# Substitutions in a minibinder against a bacterial CULT domain

Target, a bacterial CULT domain-containing protein: MESVITNFRPPGQETGIACKSGLDRKPDGHVKQKSSPEATPNQPPALLCRQCLAFITRPGERIAVNGAHHHTFANPHGIVFEIGCFQQAPGCAAAGTPTDEFTWFAGYNWRIAICANCLTHMGWLFTAAGGGSRFYGLILDNLVESAAGFEKK

Starting binder, 64 residues: NRERERRRRMRQMRRVFNALRYGGPGPFSPERILELLAQVIERYIDDPEEREELLRVFERELSQ

The target's site combines strands and loops, with an aromatic cluster formed by F102, W104, W110, W124 and F126. The binder's first helix lies against target C118, L119 and H121, the following loop reaches the cluster, and the second helix meets target G96 and L119.

All structures and binding effects here are computed predictions, not measurements. Each trial is compared with the reference, the best design so far.

## Trial 1: R32L

In mutant R32L, predicted target binding is diminished. The arginine, in the binder's second helix, grazes target T97 and T99, whereas leucine makes no lasting contact. This probably exposed position may suit a polar side chain.

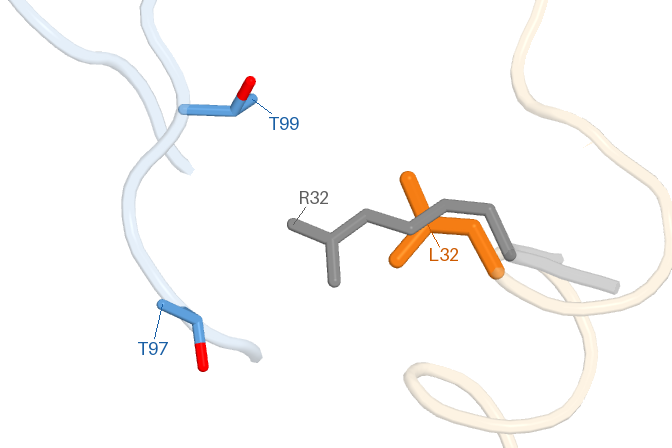
R32L near target T97 and T99, with the old side chain gray, the new orange and target residues blue. Here and below, any dashes link polar atoms that lie close in one sampled model; the text counts only contacts that most of the models share.

## Trial 2: R32I

Introduced into the binder, R32I compromises the predicted affinity. Isoleucine also loses the faint contact with the target threonines, and its branched shape evidently offers no remedy.

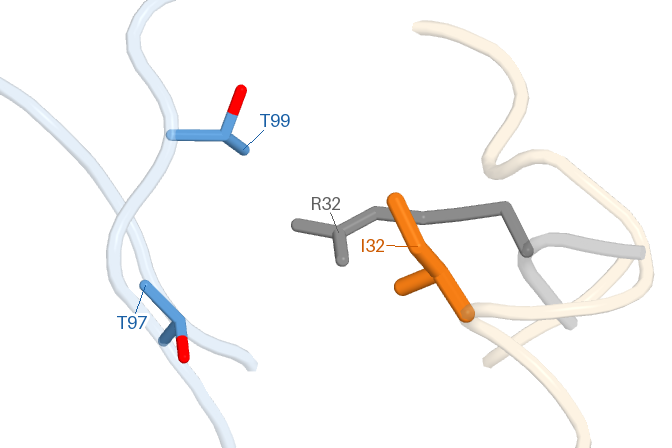
R32I near target T97 and T99.

## Trial 3: R43W

With R43W, the modelled hold is neither tighter nor looser. Tryptophan reaches from the second helix to target A93 and A95, where arginine had no stable partner, and binder V16 gains target I114. The added contact brings no evident benefit.

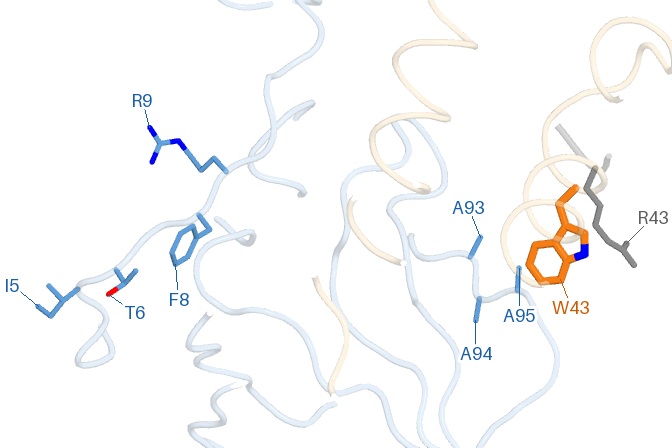
R43W with target A93, A94 and A95.

## Trial 4: L20M and P25R

In mutant L20M/P25R, predicted binding is greatly diminished. Binder L20 had rested against target I112, and P25 within the aromatic cluster; now the complex cannot be modelled reliably. Burying a charge in the cluster is a plausible cause, but the substitutions are not separated.

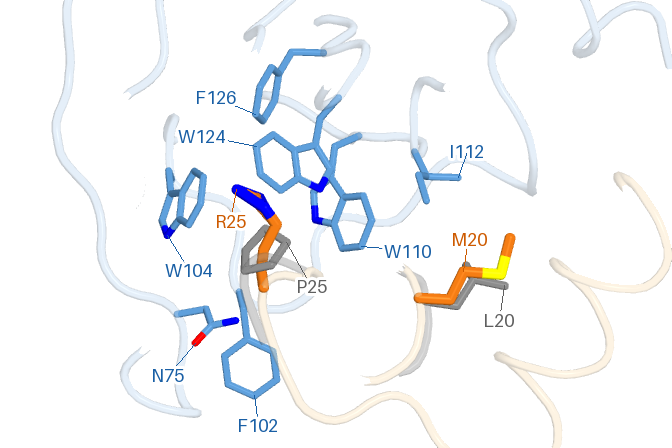
L20M and P25R with target I112, F102, W104, W110 and W124.

## Trial 5: R15H

R15H gives a compromised predicted affinity. From the first helix, arginine contacts target Q51 and donates a hydrogen bond to the backbone of target C118. Histidine, probably too short for either, only brushes target L119.

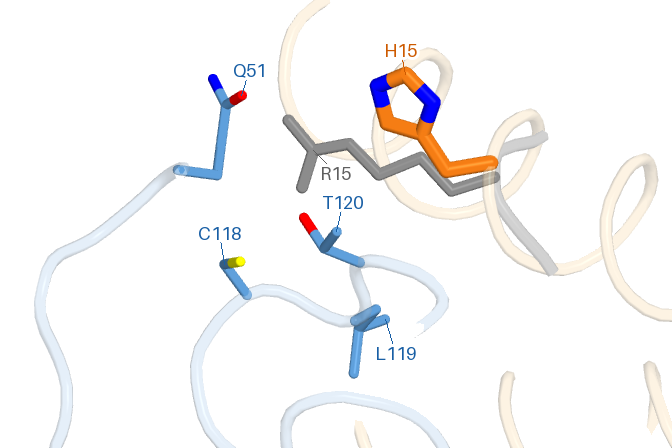
R15H with target Q51, C118 and L119.

## Trial 6: R43L

R43L leaves the computed hold about the same. Neither side chain engages the target consistently, so position 43 appears peripheral.

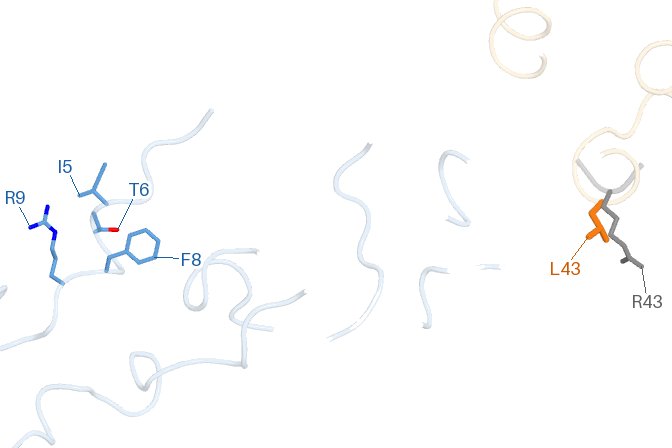
R43L near target I5, T6, F8 and R9.

## Trial 7: Y22L and G24S

In mutant Y22L/G24S, predicted binding is preserved. Both binder positions keep their backbone hydrogen bonds to target N75, which need no particular side chain. Leucine takes over tyrosine's contact with target H77, and serine adds one with target W110.

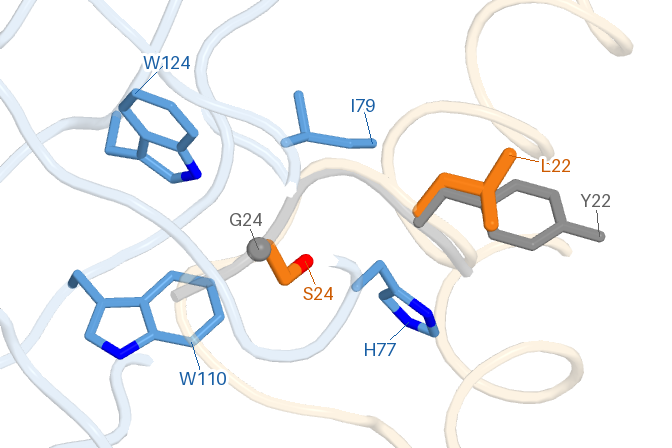
Y22L and G24S with target H77, I79, W110 and W124.

## Trial 8: P25L and P27R

Together, P25L and P27R improve the predicted affinity, and this design becomes the reference. Leucine keeps proline's contacts with the target tryptophans and trades F102 for T103 and F126. Arginine at 27 also leaves F102, but stays against target P76, hydrogen-bonds to its backbone and reaches H77.

Binder G23 gains a backbone hydrogen bond to target W124, and R15 gains target L119, while binder L20 and F28 lose target I112 and T99, respectively. This trial alone cannot apportion the credit.

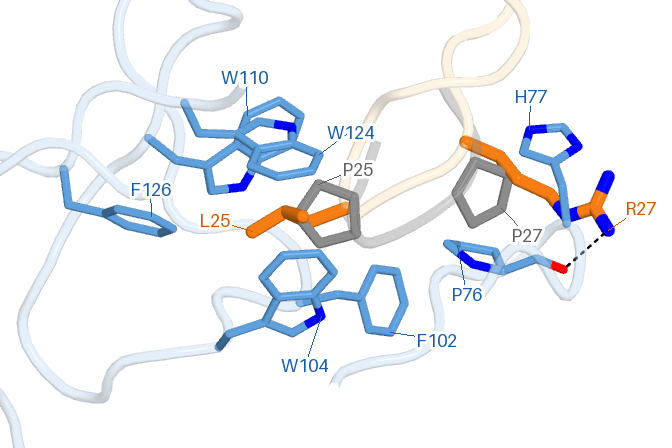
P25L and P27R with target P76, H77, W104, W110, W124 and F126.

## Trial 9: L36N

L36N tightens the modelled hold and is carried forward. Both side chains lie against target G96 from the second helix, so the contacts do not explain the gain. An amide may suit the polar backbone of this target loop better.

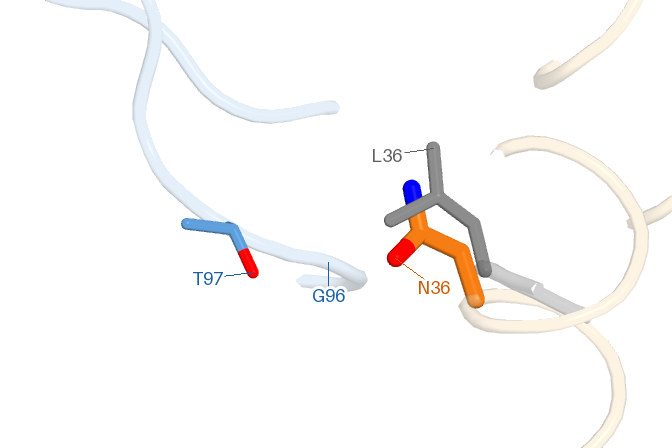
L36N with target G96 and T97.

## Trial 10: A19L and G24M

In mutant A19L/G24M, predicted binding falls sharply. Leucine still meets target H121, and methionine keeps the backbone bond to target N75 while adding W110 and I112. Binder Y44 gains target A116, but R21 and Y22 lose target H77, and R15 loses target L119. Extra bulk at either position may displace the end of the first helix.

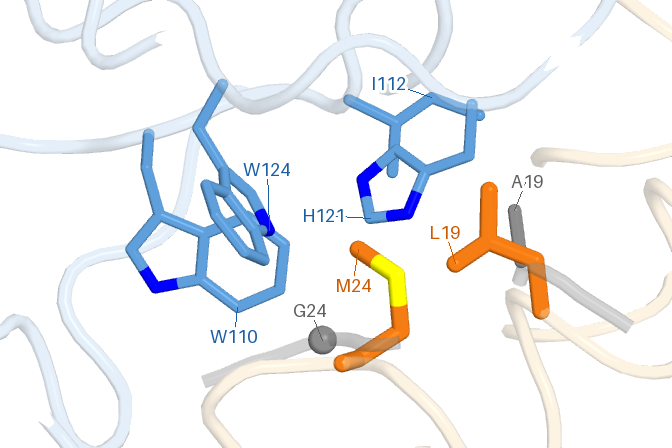
A19L and G24M with target H121, W110, I112 and W124.

## Trial 11: G23S and R27H

Introduced together, G23S and R27H severely compromise the predicted affinity. Serine retains the backbone bond to target W124. Histidine still touches target P76 but loses arginine's hydrogen bond and H77 contact. Binder Y22 also leaves H77, though L20 regains target I112. Either the shorter reach at 27 or the loss of glycine's flexibility could be responsible.

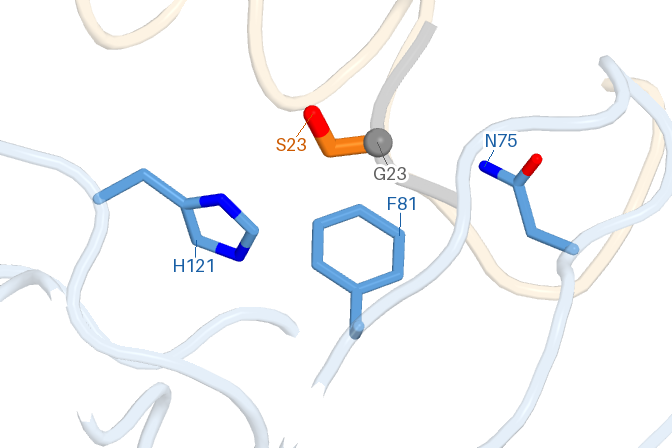
G23S with target N75, F81 and H121.

## Trial 12: G26A

With G26A the computed hold is tighter, making this the new reference. Glycine only skims target P76, E101, F102 and W110, whereas alanine settles against E101 and F102, and binder R32 forms a salt bridge with E101. The methyl group may fill a small gap and steady the binder's loop.

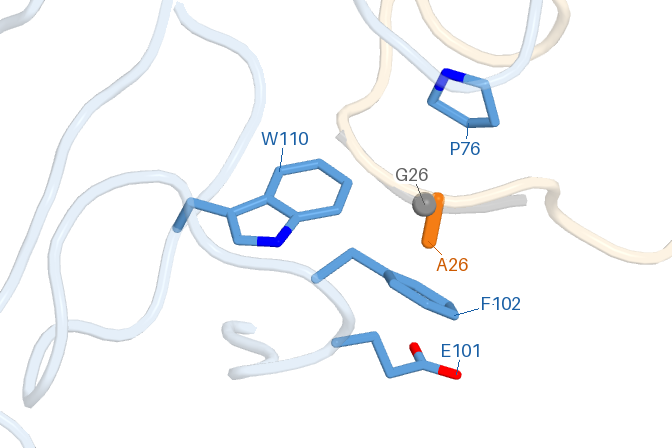
G26A with target P76, E101, F102 and W110.

## Trial 13: L25T

In mutant L25T, predicted binding is preserved. Threonine keeps target W104 and W110 but loses T103, W124 and F126. It hydrogen-bonds to W110 and the backbone of E101 and F102, while binder N36 bonds to the backbone of target T97. Polar bonds seem to offset the lost packing.

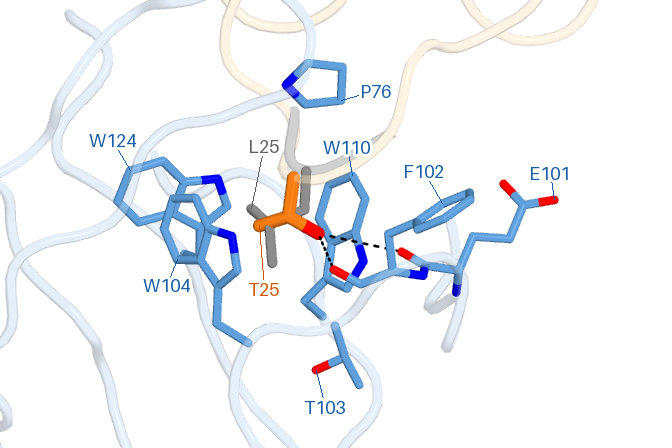
L25T with target E101, F102, W104 and W110.

## Trial 14: L25P

Restoring proline with L25P conserves the predicted affinity. The ring keeps the target tryptophans but gives up T103 and F126. Binder L20 and N36 gain target I112 and T97, while R27 and Y44 lose hydrogen bonds to target H77 and A116. This suggests that P27R drove the gain in trial 8, although the background has since changed.

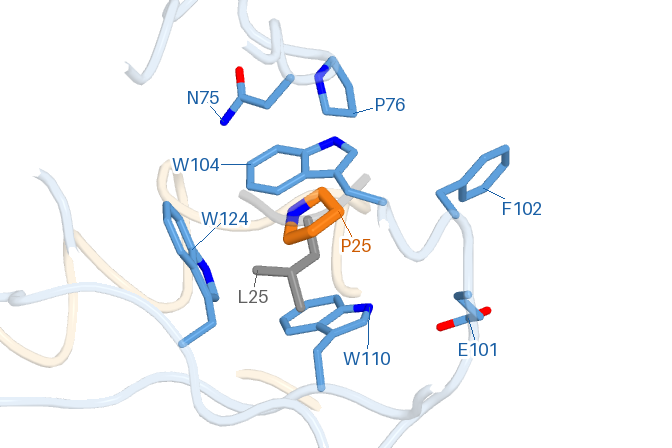
L25P with target W104, W110 and W124.

## Trial 15: L20E

L20E neither tightens nor loosens the modelled hold. Glutamate rests against target I112, which leucine scarcely reaches. Tolerance of a charge suggests that this first-helix position is partly exposed.

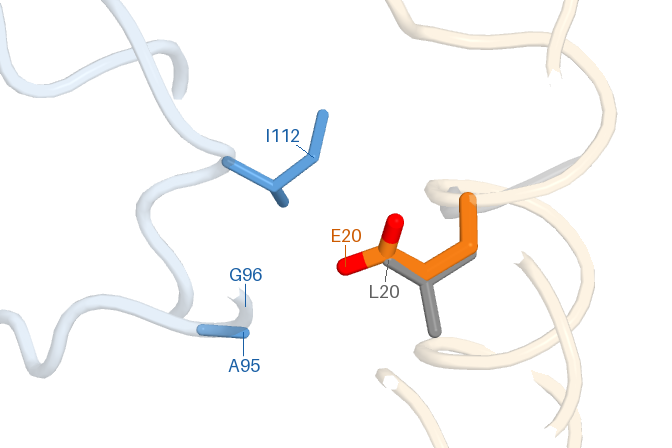
L20E with target A95, G96 and I112.

## Trial 16: L25M and R32Q

In mutant L25M/R32Q, predicted binding is preserved. Methionine reproduces leucine's contacts with the cluster, while glutamine forfeits the salt bridge to target E101. Unless methionine compensates, the bridge is dispensable, and polarity at 32 may matter more than charge.

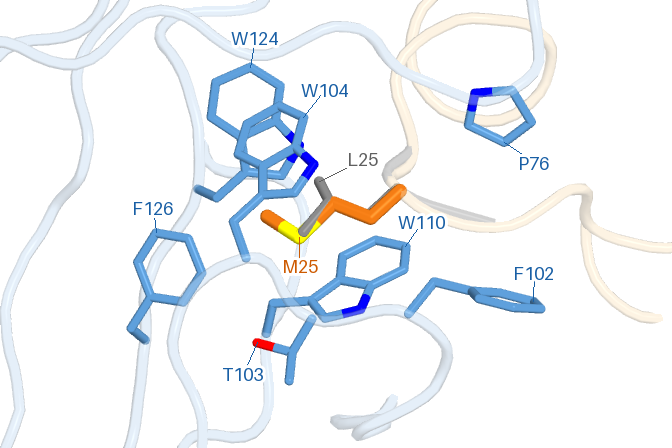
L25M with target T103, W104, W110, W124 and F126.

## Trial 17: L25Q

L25Q gives a conserved predicted affinity. Glutamine loses target T103 and W124, stays against W104, W110 and F126, and hydrogen-bonds to the W104 backbone. Binder L20 regains target I112. The cluster again seems to accept a neutral polar group that finds a partner.

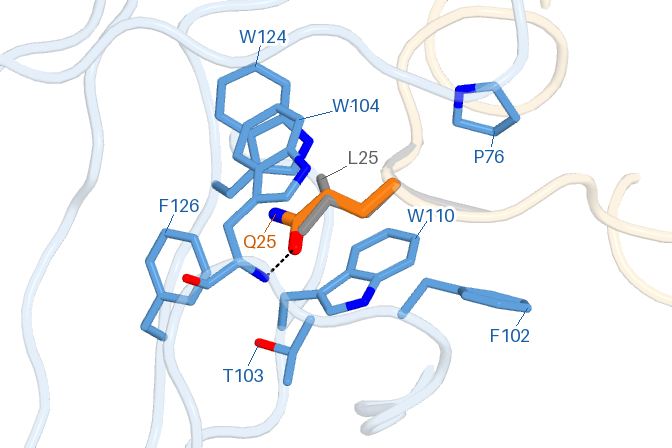
L25Q with target W104, W110 and F126.

## Trial 18: Y44W

Y44W leaves the computed hold essentially unchanged. Both second-helix residues contact target L119. Tryptophan exchanges tyrosine's hydrogen bond to the target A116 backbone for contact with A93 and A116, apparently an even trade.

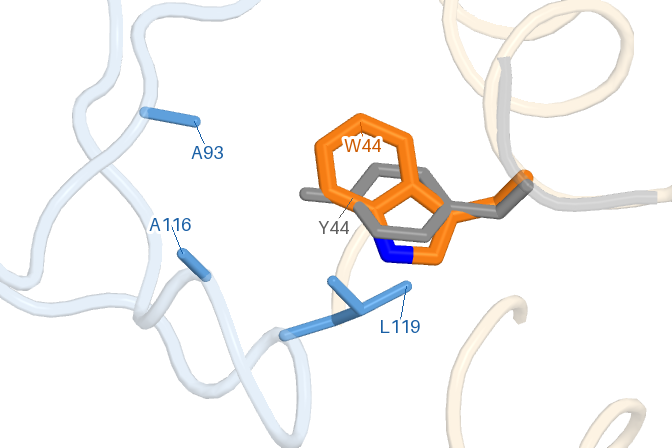
Y44W with target A93, A116 and L119.

## The resulting design

The best design overall, from trial 12, carries P25L, G26A, P27R and L36N. It is predicted to bind far better than the start, with a confidently modelled interface.

Final sequence: NRERERRRRMRQMRRVFNALRYGGLARFSPERILENLAQVIERYIDDPEEREELLRVFERELSQ

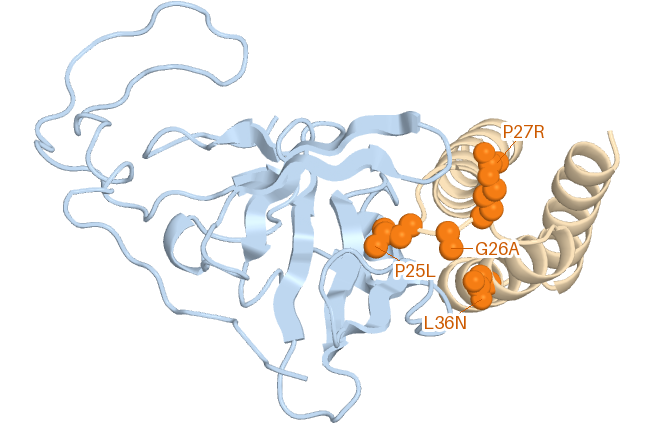
The final complex, with the target pale blue, the binder pale orange and side chains that differ from the start as orange spheres.

## What this target wants from a binder

The predictions favor a first helix that gathers Q12, M13 and V16 around target L119, with arginine at 15 reaching the target C118 backbone. Binder residues 21 to 24 supply backbone hydrogen bonds to target H77, N75 and W124.

In the loop, they favor an uncharged residue at 25 for the aromatic cluster, where leucine, methionine, proline, threonine and glutamine perform alike. Alanine suits 26, and arginine at 27 bonds to target P76 and H77. The second helix does best with a polar residue at 32 and asparagine at 36, while either tyrosine or tryptophan serves at 44. Positions 20 and 43 appear permissive.

The predictions disfavor histidine at 15 and aliphatic residues at 32. They also argue strongly against the pairs L20M/P25R, A19L/G24M and G23S/R27H, without isolating either member. Until those are separated, the cautious choice is to keep 19, 23 and 24 small, retain arginine at 27 and keep charge out of the aromatic cluster.